# Mutating a minibinder against a pectate lyase superfamily protein

The target is a pectate lyase superfamily protein domain-containing protein from Mesangiospermae.

Target sequence: NAVFYARSFADKGGAQLYVPKGRWLTGSFNLTSHLTLFLEKDAIIIGAEESSQWPIVEPLPSYGQGLDLPGPRHRSLINGYNLTDVVITGNNGLIDGQGSVWWDWLRSHELNHSRPHLVEFLYSEEIVISNLTFLNSPAWSIHPVYCSNVKVHNVTIKTLLDAPLTDGIVPG

Starting binder sequence: GPPDLEDLFNRYGPESDRPYSLVLQPFDDDDDGRVYLRIYVFDADGRVLDEITIDLDDDDDDDDFFFRPLDDDDRR

All structures and binding effects described here are computed, not measured.

## The binder's C-terminal loop

The first binder mutation, Leu70Ser, is predicted to be damaging. Leucine lies against target Arg23 and Leu25. Serine keeps the contact and backbone hydrogen bond with Arg23 but no longer reaches Leu25, and binder Phe65 and Phe66 also lose contacts. A nonpolar side chain here probably helps seat the loop. The starting design remains the baseline.

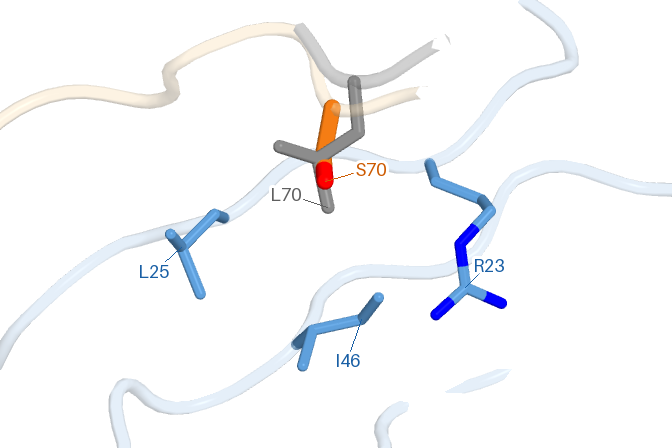
Leu70Ser, with the old side chain in gray, the new one in orange, and target Arg23, Leu25 and Ile46 in blue. Throughout, dashed lines are the polar contacts of just the one model drawn; the text counts only contacts that most of the models share.

With Phe67Arg, predicted affinity is lower. The phenyl ring sits among target Trp24, Phe29 and Ile45, whereas arginine retains only the backbone hydrogen bond to target Leu25. A charged side chain appears ill suited to this hydrophobic patch, and Phe67 stays.

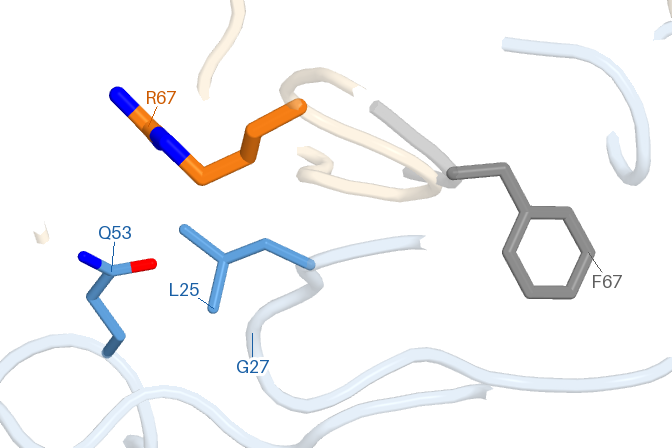
Phe67Arg, with the old binder laid onto the new pose, beside target Leu25, Gly27 and Gln53.

## The start of the first strand

Tyr20Trp is predicted to be severely damaging. Tyrosine nestles against target Phe9, Lys12 and Ala15 while its backbone pairs with target Gly14 and Gln16. Tryptophan preserves that pairing but loses Phe9 and Lys12. The binder also shifts on the target, disturbing contacts made by its own Tyr12 and Arg18. The larger ring probably does not fit, and the variant is discarded.

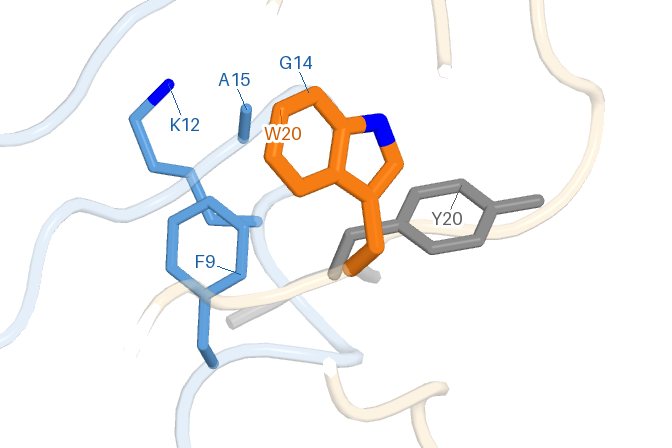
Tyr20Trp with target Phe9, Lys12, Gly14 and Ala15.

## The loop beside target Glu50

Phe65Tyr gives higher predicted affinity. Both rings contact target Leu25, Thr26, Ala48 and Gln53, and the backbone bond to target Gly27 persists. Tyrosine additionally reaches target Glu50 and forms a hydrogen bond with it. Its hydroxyl may suit this partly polar site, although contacts also change elsewhere. This variant becomes the baseline.

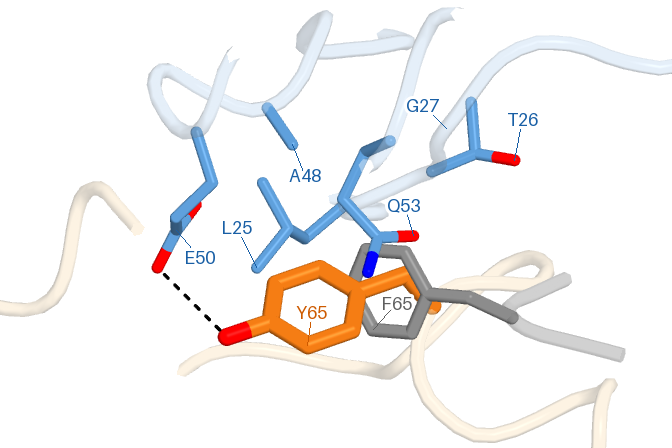
Phe65Tyr among target Leu25, Thr26, Gly27, Ala48, Glu50 and Gln53.

## The helix and strand around target Tyr18

Tyr12Ala, in the binder's helix, is predicted to be advantageous. The tyrosine rests against target Tyr18; alanine maintains that contact and adds a hydrogen bond from its backbone to target Gln16. A smaller side chain may let the helix settle closer. Ala12 joins Tyr65 in the baseline.

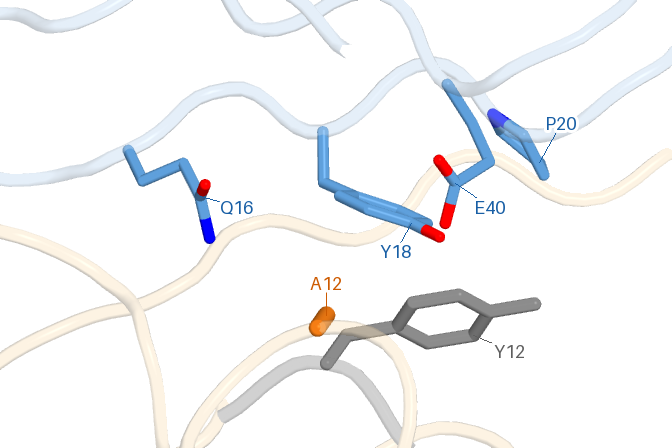
Tyr12Ala with target Gln16, Tyr18, Pro20 and Glu40.

The neighboring mutation Arg11Glu leaves predicted affinity about the same. Arginine only grazes target Tyr18 and Glu40. Glutamate lies against Tyr18 and hydrogen-bonds to it, but brings a negative charge close to that of Glu40. Gain and repulsion plausibly cancel, and Arg11 is retained.

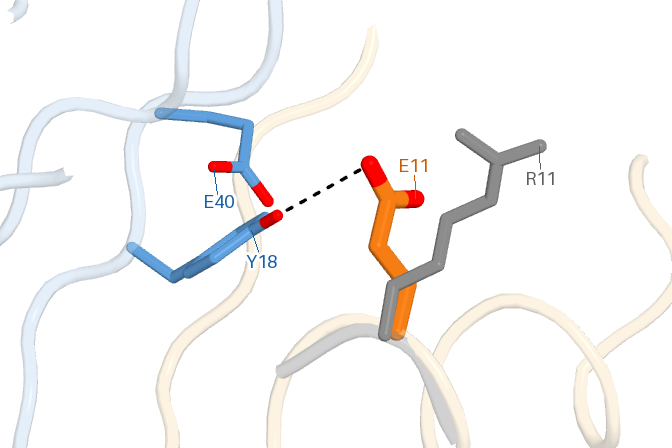
Arg11Glu beside target Tyr18 and Glu40.

For Leu22Pro, in the first strand, predicted affinity is far lower. Leucine contacts target Ala6, Phe9 and Leu17, and its backbone pairs with target Gln16 and Tyr18. The variant cannot be placed reliably on the target, so its contacts are unknown. Proline lacks an amide hydrogen and constrains the backbone, which likely disrupts the strand pairing. Leu22 stays.

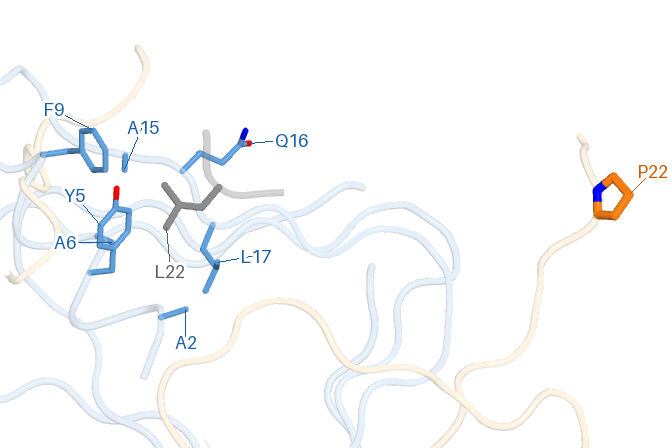
Leu22Pro laid onto the earlier design's pose, with target Ala2, Tyr5, Ala6, Phe9, Ala15, Gln16 and Leu17.

## The binder's loops

Pro69Ser is predicted to be damaging. Either residue touches target Trp24, but with serine, binder Tyr65 loses its contact with target Ala48 and its backbone bond to target Thr26. Binder Tyr20 also loses its bond to target Gly14. Proline's rigidity may organize the interface beyond its own position, and it is kept.

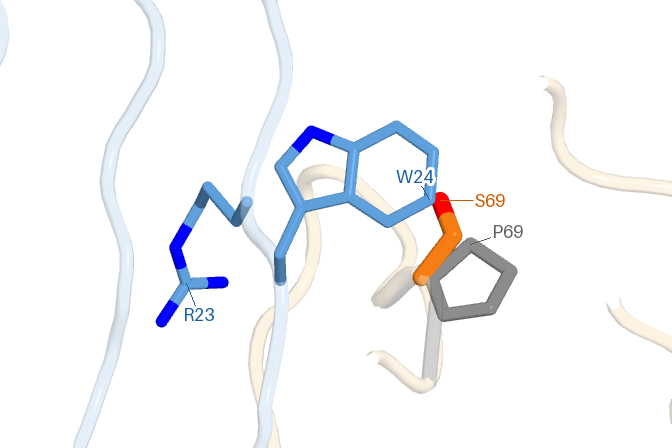
Pro69Ser next to target Arg23 and Trp24.

Glu15Tyr, in the loop after the helix, is predicted to be neutral. Neither residue makes a lasting contact with the target, so the added ring apparently has nothing to engage. The baseline is unchanged.

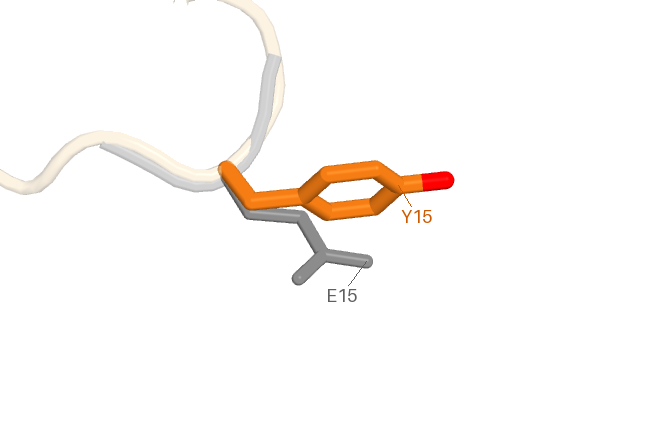
Glu15Tyr, with no target residue close enough to be drawn.

Leu70Val is predicted to be tolerated, with no gain to carry forward. Like leucine, valine touches target Arg23 and Leu25 and makes the backbone bond to Arg23. Set beside the serine variant, this suggests that nonpolar contact with Leu25 matters more than exact side-chain length.

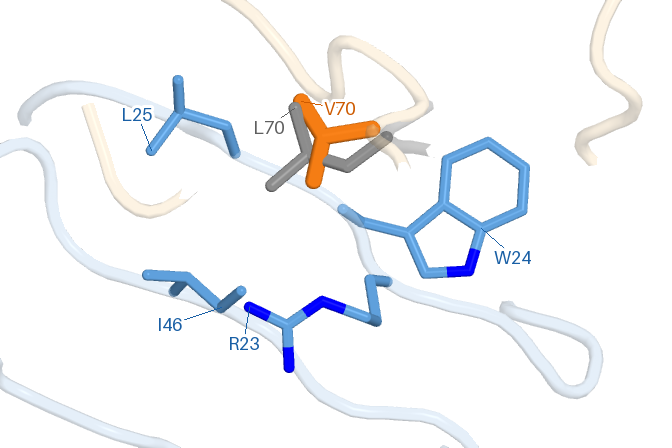
Leu70Val with target Arg23, Trp24, Leu25 and Ile46.

Predicted affinity holds roughly steady with Phe66Asp. Phenylalanine covers target Asn1, Ala2, Val3 and Phe29. Aspartate gives up Val3 and Phe29 but hydrogen-bonds to the backbone of Ala2, while binder Phe67 gains target Ala2 and Leu17 in place of Val19. These adjustments may compensate for the missing ring. The baseline keeps Phe66.

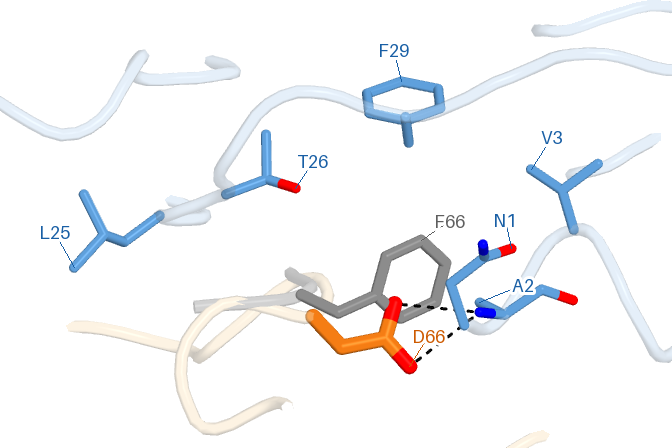
Phe66Asp among target Asn1, Ala2, Val3, Leu25, Thr26 and Phe29.

Asp73Asn, in the binder's tail, is predicted to be tolerated. Aspartate scarcely meets target Arg23, whereas asparagine bonds to its backbone and touches target Gly22. Binder Tyr65 meanwhile loses its backbone bond to target Thr26, perhaps offsetting the gain. The mutation is not adopted.

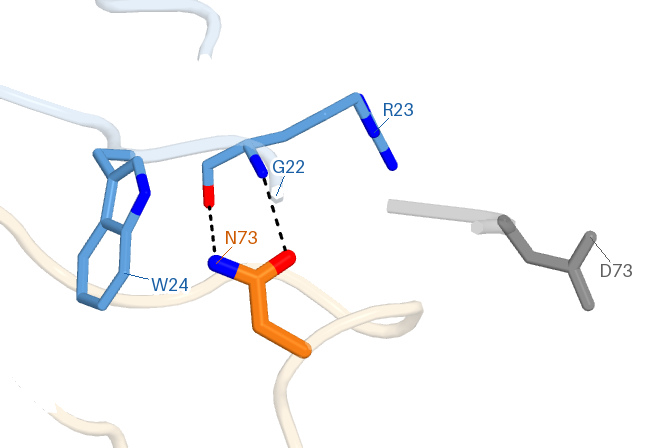
Asp73Asn, with the old binder laid onto the new pose, near target Gly22, Arg23 and Trp24.

## The strands and the tail

In the third strand, Ile52Leu makes little difference to predicted affinity. Both isomers lean on target Tyr5, which seems to accept either shape. Backbone bonds form to target Gln53 and break at target Thr26, without evident net benefit. Ile52 remains.

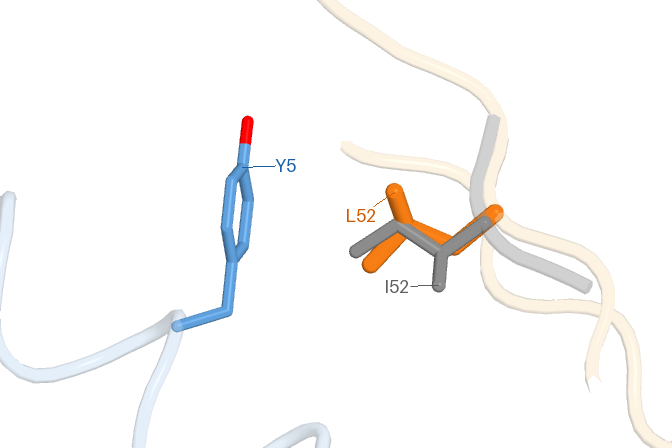
Ile52Leu beside target Tyr5.

The tail mutation Asp74Glu is predicted to be neutral. The backbone of aspartate hydrogen-bonds to target Arg23, while glutamate has no persistent partner. That bond therefore appears dispensable, and the baseline stands.

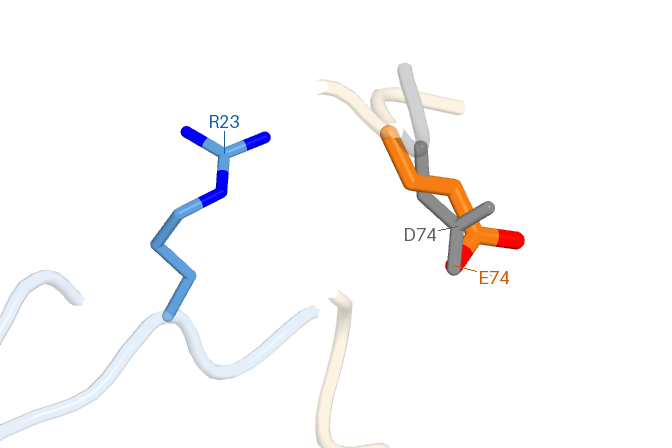
Asp74Glu with target Arg23.

With Gln25Tyr, in the first strand, predicted affinity is essentially unchanged. Glutamine only brushes target Pro20 and Trp24, and tyrosine finds no stable contact. This side chain probably contributes little to the interface, and Gln25 is kept.

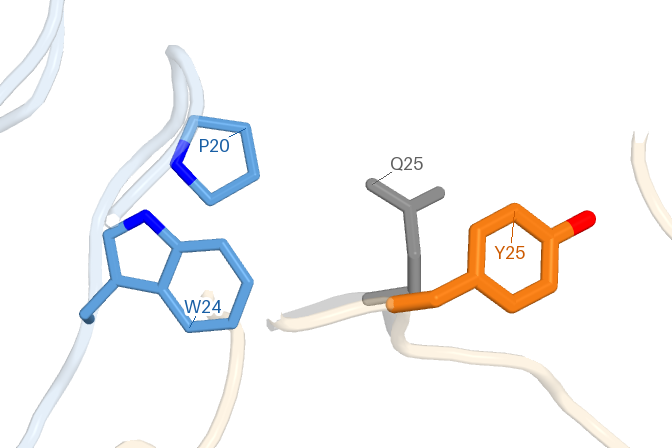
Gln25Tyr with target Pro20 and Trp24.

## The loop facing target Asp85

Arg18Lys is predicted to be tolerated. Lysine preserves arginine's salt bridge to target Asp85, its hydrogen bond to target Thr36 and its contacts with target Gly14, Ala15, His34 and Leu35. It loses target Gln16 and the bonds to the backbones of Leu35 and Asp85. A long, positively charged side chain seems sufficient, but lysine offers no predicted advantage, so Arg18 stays.

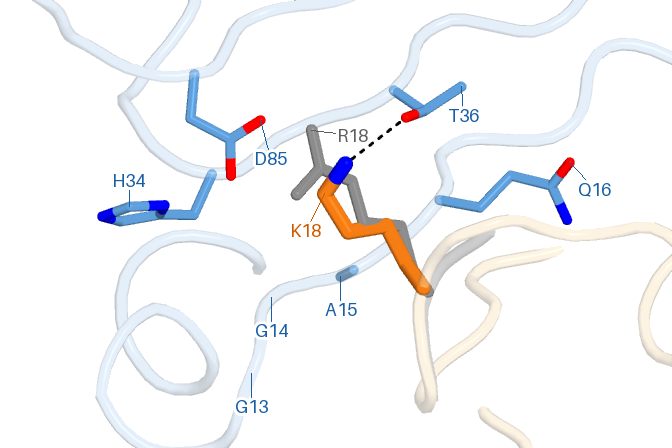
Arg18Lys among target Gly13, Gly14, Ala15, Gln16, His34, Thr36 and Asp85.

## The whole interface

The best design is Tyr12Ala/Phe65Tyr. Its predicted affinity is much higher than that of the starting binder, and its interface is modelled with confidence.

Final binder sequence: GPPDLEDLFNRAGPESDRPYSLVLQPFDDDDDGRVYLRIYVFDADGRVLDEITIDLDDDDDDDDYFFRPLDDDDRR

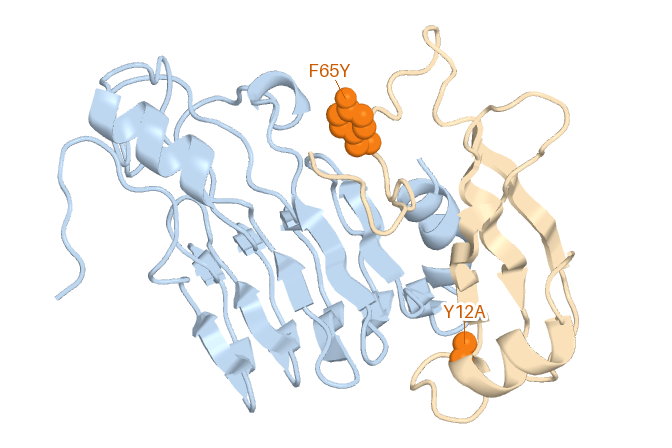
The final complex, with the target in pale blue, the binder in pale orange and the Tyr12Ala/Phe65Tyr side chains as orange spheres.

The predictions favor a binder that pairs its backbone with the target along two stretches. Binder Tyr20, Leu22 and Leu24 run beside target residues 14 to 18, while binder residues 65 to 70 follow target residues 23 to 27.

On the strand, the preference is for tyrosine at position 20 and a nonpolar residue capable of backbone pairing at 22. In the loop, it is for tyrosine at 65, a hydrophobic ring at 67, proline at 69 and leucine or valine at 70. Elsewhere, a small residue is favored at binder position 12, and either arginine or lysine at 18 supplies the salt bridge to target Asp85. Binder positions 11, 15, 25, 52, 66, 73 and 74 accept the substitutions tried without predicted gain.

The changes to avoid, by these predictions, are a bulkier ring at binder position 20, proline within the paired strand, a charged residue such as arginine at 67, and serine at 69 or 70.